The target was a nucleotidyl transferase of the AbiEii/AbiGii toxin family, from Enterobacterales.

Target sequence: MVIPIRWSCVKTLNEVMCDKLVSLVATTKYIRYRDLWDLPWLIQQNATYDIDLIRKKIQDYRIPNYDDLLAQRIQSIDRVVGDGSFSAEMRRFLPQAVFDRTLGREAFSQYLSSELKALLSALQQALKGEGGKVPFVM

Starting nanobody, numbered sequentially along the chain: QVQLQESGGGLVQPGGSLRLSCAASGFTFDIYIMRWYRQAPGEEREFVAFINDFFETINYADSVKGRFTISRDNGKNTLYLQMNSLKPEDTAVYFCVAKDSAGRTSWGQGTQVTVSS

Here is the predicted structure of the unmutated complex.
Amino acid sequence: MVIPIRWSCVKTLNEVMCDKLVSLVATTKYIRYRDLWDLPWLIQQNATYDIDLIRKKIQDYRIPNYDDLLAQRIQSIDRVVGDGSFSAEMRRFLPQAVFDRTLGREAFSQYLSSELKALLSALQQALKGEGGKVPFVM
Amino acid sequence: QVQLQESGGGLVQPGGSLRLSCAASGFTFDIYIMRWYRQAPGEEREFVAFINDFFETINYADSVKGRFTISRDNGKNTLYLQMNSLKPEDTAVYFCVAKDSAGRTSWGQGTQVTVSS
């Protein structure tokens, strides 16, 4: 009997990261503002994604245009992170002190944009078959 | 452009302690993530620890948890690594790394730590 994945905290965070990478890109009717926060946070928790799992999820959910959606998301990151709607949505979930040191500062929005673009660009390269693992280096 | 200078390395006996410093200059208030990496001869660079002022998060590699402590003094623009209970396998060049809000990464020159009887 193989040990279930849910017994490994790293594998559990990795699955969450895979789910969010698929949903942030593929959801077009609205912006998944929570994922913009959660993905950089998951990186800080040493989460990594499994490229084969992402390919499997893309196939299972029948997202044949994922590559196009990914390119579009990369180009939109600065706009959606800087959108007042993002700050307003996250203010509902974050304690005031957390908000003030993060989304209350322009440097944090620049940090989020930089991290999200790097992550999505690395995923784009990995889906082209250039590598199976996102480099840890920023 | 940020510039980083490590110091505090040296020779130490197993079980000993060292405190590394990394002085940062030329950067703005936008440096919010700083890291320590190390590289042993013939090996790839290995993550050691990071500190993120935005999320107020600190993480360590499993190999150093409980022995190493990362800290930052923003008033002096200095990152520290307190290394206790040092082992021969901690022998490496230790690098300070900073990432600015534009996503640019800067590396220090490194400081040698040698743990030997």

Nothing was measured in the lab: both the structures and the effect of each edit were computed predictions.

The first round made the edit D30→E in the nanobody's CDR1, where the aspartate only grazed target A107 and Q110. Built from the starting sequence, the variant was predicted to be neither a stronger nor a weaker binder, and it was set aside. The longer glutamate reached target R105 and formed a salt bridge. Such pairs often gain little at a protein surface, where both charges are already well solvated.

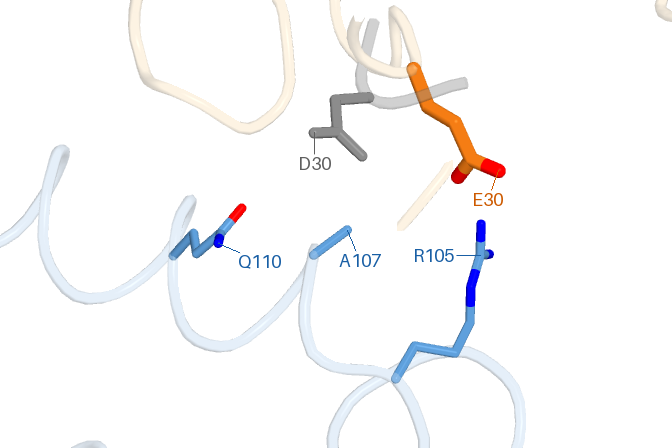
D30→E near target R105, A107 and Q110, with the old side chain in gray, the new one in orange and target residues in blue. In every panel, a dashed line is a polar contact in that particular model; the discussion ignores those that don't recur across predictions.

Next came N52→H in CDR2. The asparagine hydrogen-bonded to target Q44 and Y111 and also lay against Q44. On this prediction, the edit would make binding weaker, so the parent sequence stayed. The variant could not be placed reliably on the target, which left it unclear what the histidine did in this background.

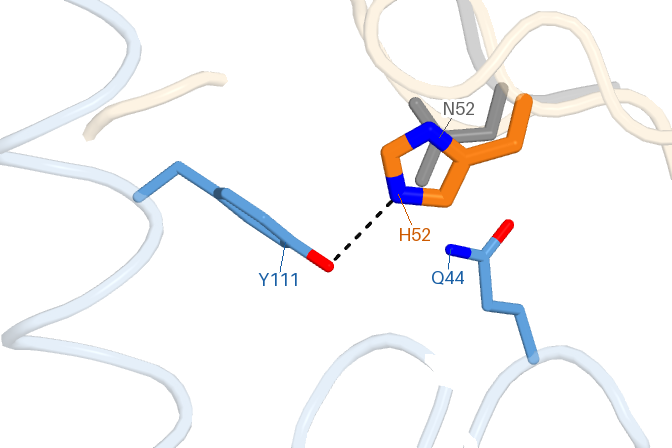
N52→H beside target Q44 and Y111.

The third round tried F54→V, also in CDR2. The phenylalanine rested against target R105, A107, F108 and Y111, while its backbone hydrogen-bonded to target R101. The modelled grip of the variant loosened, and the edit was dropped. No dependable binding arrangement emerged. Valine is hydrophobic too, but was probably too short to span the surface that the ring had covered.

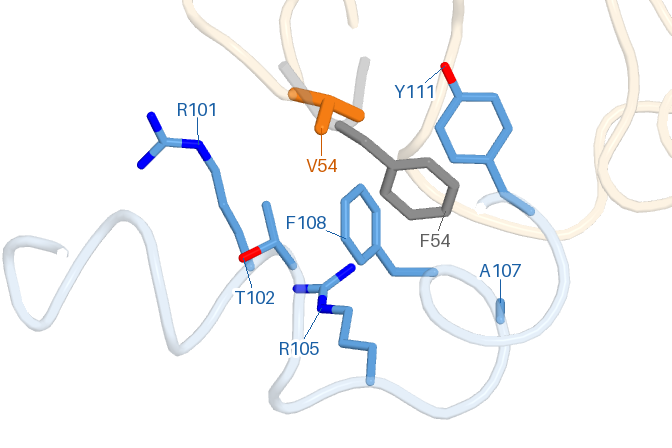
F54→V among target R101, R105, A107, F108 and Y111.

The fourth round combined D30→E + K99→R + G103→L. Binder D30 again lay at the fringe of target A107 and Q110. In CDR3, K99 formed a salt bridge with target E115, and the G103 backbone hydrogen-bonded to target S114. Together the substitutions were about neutral for predicted affinity and were not kept. R99 preserved the salt bridge, E30 and the neighboring binder residue I31 settled against target A107, and L103 found no lasting contact. Small gains and losses may have cancelled.

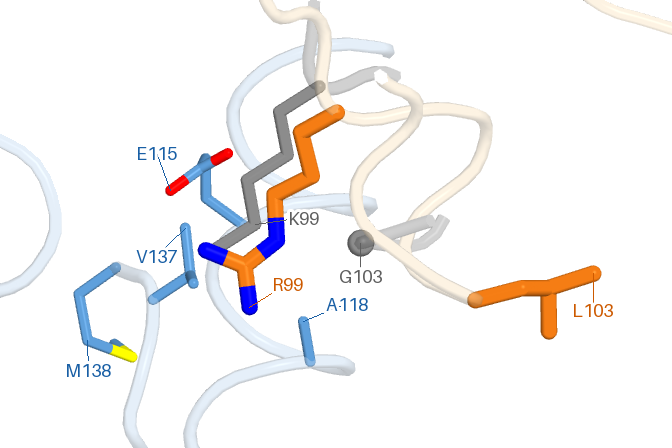
K99→R + G103→L near target E115, A118, V137 and M138, with the old binder laid onto the new pose.

The fifth round made F29→N + D30→E + S101→V. Binder F29 had no persistent contact with the target, and D30 had only its glancing ones. S101, in CDR3, lay against target Q110 and hydrogen-bonded to it. Predicted recognition of the target was better, and this variant became the parent sequence. N29 stayed out of the interface, E30 paired with target R105, and V101 nestled against target A107, Q110 and Y111. The valine was a plausible contributor, since it put a nonpolar group against a methyl and an aromatic ring on the helix, but this round could not separate the edits.

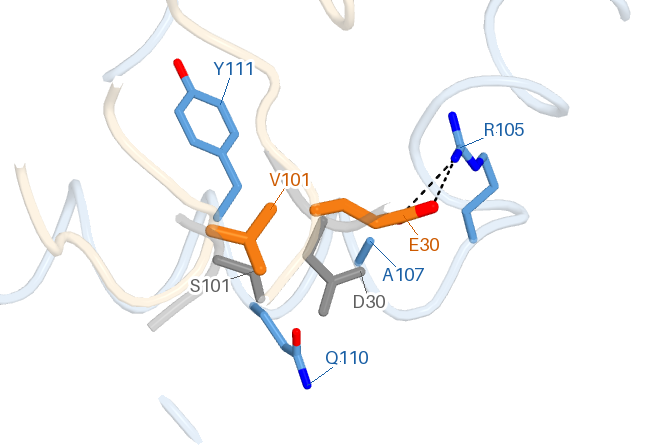
S101→V + D30→E with target R105, A107, Q110 and Y111.

The sixth round changed a CDR3 residue that made no steady contact with the target, T105→D. The variant was computed to bind about as well as the parent sequence, which was retained. The aspartate did not engage the target either. Elsewhere, binder E30 lost its salt bridge to target R105 and binder K99 came away from target M138, suggesting that neither contact carried much weight.

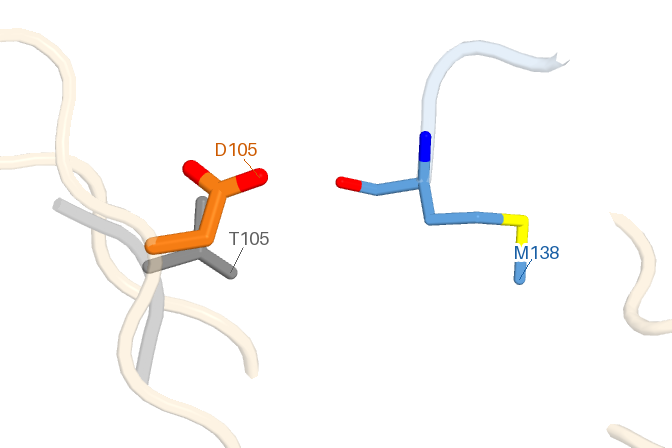
T105→D shown with target M138.

The seventh round altered a stretch of CDR2 with F55→A + E56→R + T57→S. Binder F55 sat among target W37, P40, W41, Q44, F108 and Y111. E56 lay along target R101 and formed a salt bridge with it, while T57 just brushed target W41, Q44 and Q45. On this prediction, the edits would make binding far weaker, and they were discarded. The complex had no trustworthy geometry. Alanine would leave an aromatic pocket largely empty, and arginine would put a positive charge beside another. Either could have been costly, and the serine's share was unknown.

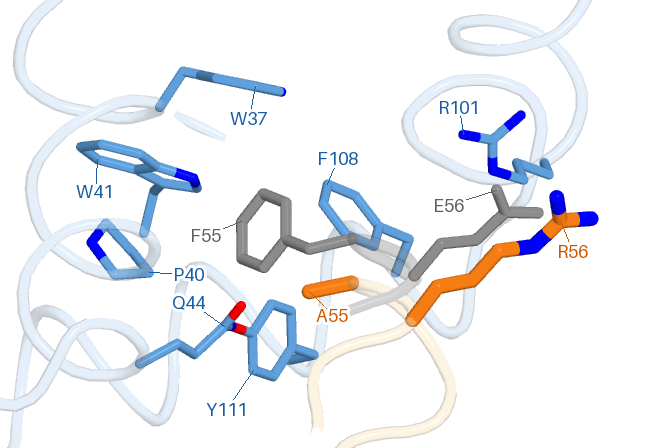
F55→A + E56→R with target W37, P40, W41, Q44, R101, F108 and Y111.

The eighth round tested A102→T in CDR3, where the alanine made only slight contact with target S114. The predicted grip neither tightened nor loosened, so the parent sequence was unchanged. T102 made a backbone hydrogen bond to S114, and binder K99 again left target M138. A backbone bond needs no particular side chain, so the threonine itself may have added little.

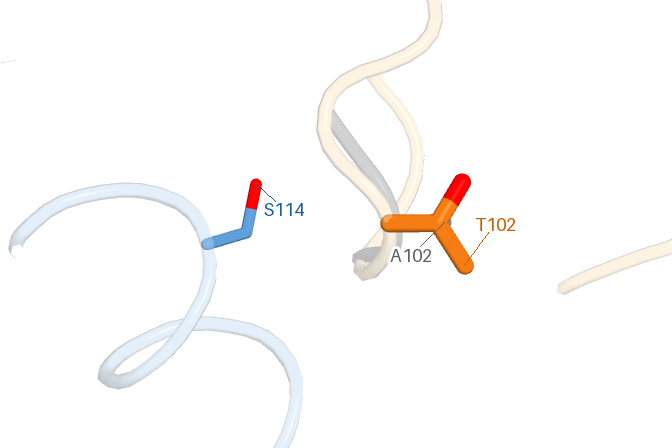
A102→T next to target S114.

The ninth round returned to N52→H, now in the sequence carrying N29, E30 and V101. As before, the asparagine hydrogen-bonded to target Q44 and Y111 and lay against Q44. The substitution enhanced predicted affinity and was carried forward. The histidine kept the hydrogen bond to Y111, gave up the one to Q44, and pressed its ring against both residues. The same edit had been unfavorable in the starting sequence, so its value depended on the background. Perhaps V101, which also touched target Y111, steadied the interface enough for the larger side chain to be useful.

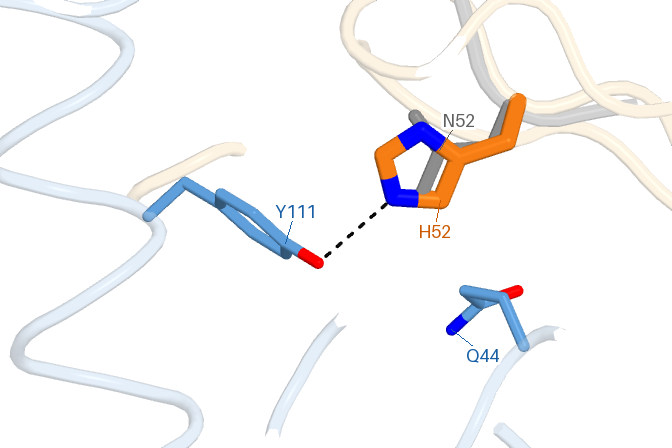
N52→H with target Q44 and Y111.

The tenth round made I33→L in CDR1. The isoleucine had rested on target Y111 in the starting design, but by now only skimmed target Q44. In the variant, modelled recognition of the target was better, and L33 joined the parent sequence. The leucine made no consistent contact with the target, so the contacts did not explain the gain. An effect on the nanobody's own loop packing was one possibility.

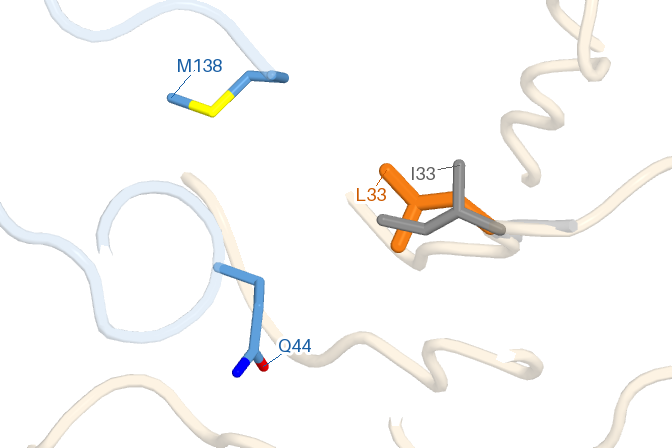
I33→L shown with target Q44 and M138.

The eleventh round restored the starting residue in CDR3 with V101→S. The valine sat against target A107, Q110 and Y111. This variant was predicted to be a much weaker binder than the parent sequence, and the valine stayed. With serine there was no reliable placement on the target. Serine had been workable in the starting design, but this single edit showed that the later sequence depended on valine, probably for its nonpolar contact with the helix.

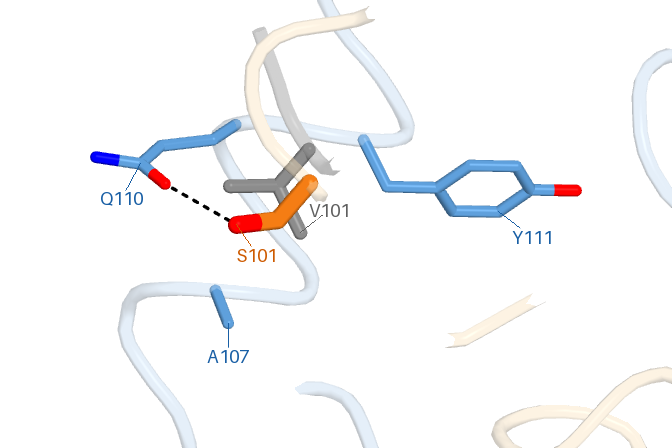
V101→S against target A107, Q110 and Y111.

The twelfth round tried Y32→L in CDR1, where the binder's tyrosine leaned on target Y111. On this prediction, the edit would make binding much weaker, and it was not adopted. The resulting complex was too uncertain to interpret. Leucine lacks the flat face, reach and hydroxyl of tyrosine, so hydrophobicity alone was apparently not enough at this position.

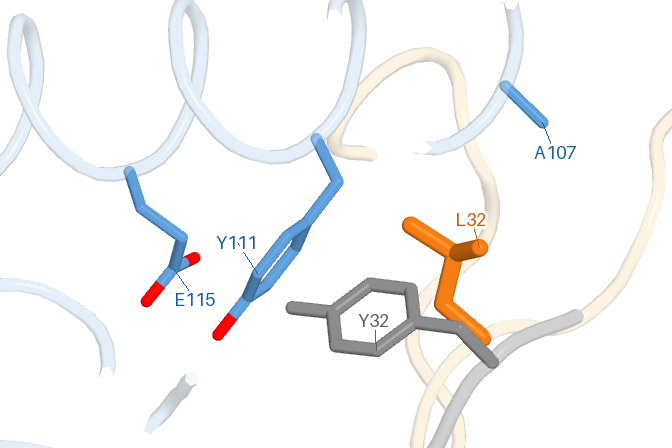
Y32→L near target A107, Y111 and E115.

The thirteenth round combined K99→R + G103→L + T105→D in CDR3. Binder K99 formed a salt bridge with target E115, the G103 backbone hydrogen-bonded to target S114, and T105 had no regular partner on the target. The modelled grip tightened, and all three edits entered the parent sequence. Neither R99 nor D105 held a contact with the target, but L103 now lay across S114 and E115. The backbone of binder V101 gained a hydrogen bond to S114 while that of binder A102 lost one, suggesting that the loop had shifted. Each edit had appeared in an earlier neutral round, so the benefit seemed to need this combination or this background.

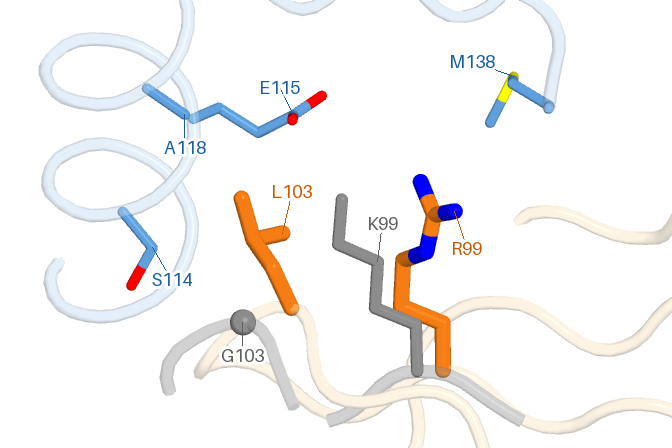
G103→L + K99→R with target S114, E115, A118 and M138.

The fourteenth round repeated V101→S in the remodelled loop. The valine still contacted target A107, Q110 and Y111, and now had the backbone bond to target S114 as well. The substitution sharply reduced predicted affinity and was rejected. Once more, no credible binding mode was found. Serine could in principle make the same backbone bond, which pointed to the valine side chain as the important part.

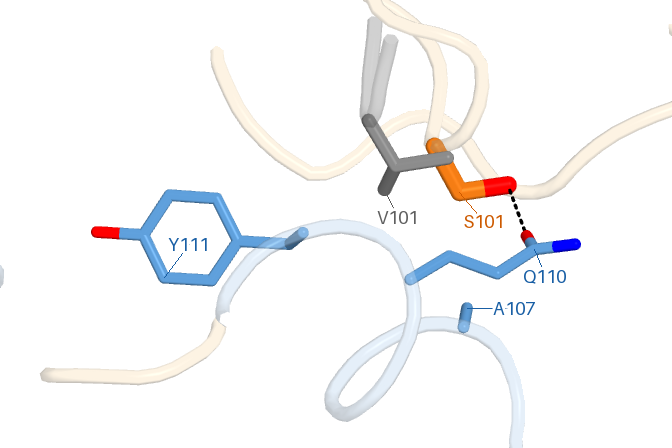
V101→S beside target A107, Q110 and Y111.

The fifteenth round edited all three CDRs with Y32→I + F54→V + L103→I. Binder Y32 rested on target Y111, and L103 on target S114 and E115. F54 covered target A107, F108 and Y111 and kept its backbone bond to target R101. Predicted recognition was far poorer, so the parent sequence stood. The variant's position on the target was unresolved. Losing the ring at binder position 32 or 54 had already been unfavorable on its own, so the result said little about isoleucine at 103.

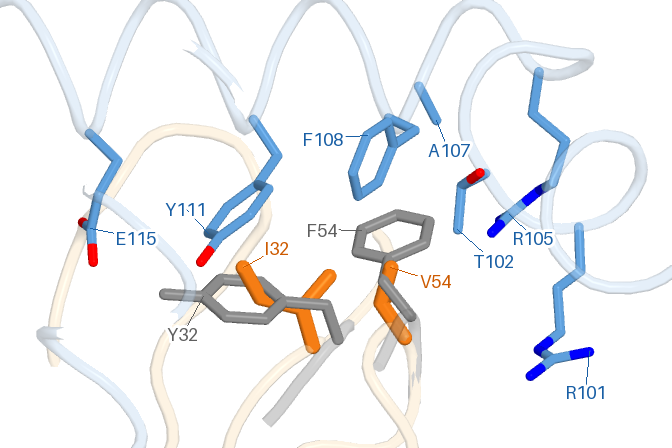
F54→V + Y32→I with target R101, R105, A107, F108, Y111 and E115.

The sixteenth round made L103→N, replacing the leucine that lay across target S114 and E115. The variant was computed to be a far weaker binder than the parent sequence and was set aside. The asparagine hydrogen-bonded to S114, but the packing was gone, and over in CDR2, T57 lost both its hydrogen bond and its close contact with target Q44. The two side chains are similar in size, so this loop probably needed the leucine's nonpolar surface, and losing it may have shifted the whole nanobody.

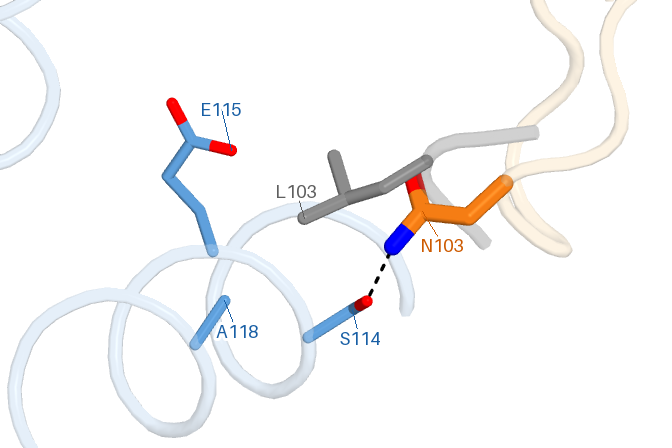
L103→N near target S114, E115 and A118.

The seventeenth round tested F50→L + D53→S + V101→I. In CDR2, F50 lay against target M138 and D53 grazed target R101. Binder V101 contacted target A107, Q110 and Y111, with its backbone bonded to target S114. On this prediction, the edits would make binding weaker, and they were not kept. I101 reproduced the valine's contacts and S53 remained marginal, while L50 lost M138 and only brushed target Q44. That lost contact was the most visible change, though no single edit could be blamed.

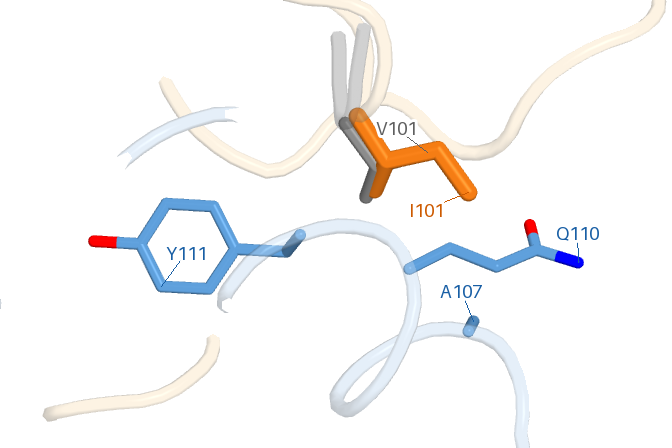
V101→I against target A107, Q110 and Y111.

The best design was therefore the one from the thirteenth round, carrying F29→N + D30→E + I33→L + N52→H + K99→R + S101→V + G103→L + T105→D. It was predicted to bind far better than the starting nanobody, with a confidently modelled interface.

Final sequence: QVQLQESGGGLVQPGGSLRLSCAASGFTNEIYLMRWYRQAPGEEREFVAFIHDFFETINYADSVKGRFTISRDNGKNTLYLQMNSLKPEDTAVYFCVARDVALRDSWGQGTQVTVSS

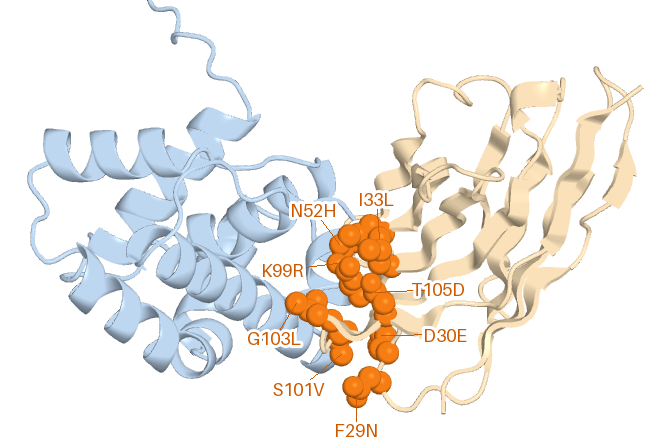
The whole final complex, with the target in pale blue, the binder in pale orange and the side chains that differ from the start as orange spheres.

Overall, the predictions favored a binder that surrounded target Y111 with rings and nonpolar side chains. Binder Y32, H52, F54, F55 and V101 all touched it. Positions 32 and 54 were best left aromatic, and histidine at 52 helped only in the later background. F55 filled the pocket at target W37, P40, W41 and F108, although it was never changed alone. Along the helix from target A107 to E115, the preference was for valine at binder position 101 and, in the final CDR3, leucine at 103.

Around that core, binder E56 and E30 offered negative charges to target R101 and R105, T57 hydrogen-bonded to target Q44, and F50 and framework Y37 met target M138. Their individual value was less certain, and the salt bridge from E30 brought no gain by itself. The predictions argued against replacing the core aromatic rings with smaller aliphatic groups, against trading nonpolar contact at binder 101 or 103 for a small polar side chain, and against assuming that an edit would behave the same way in a different parent sequence.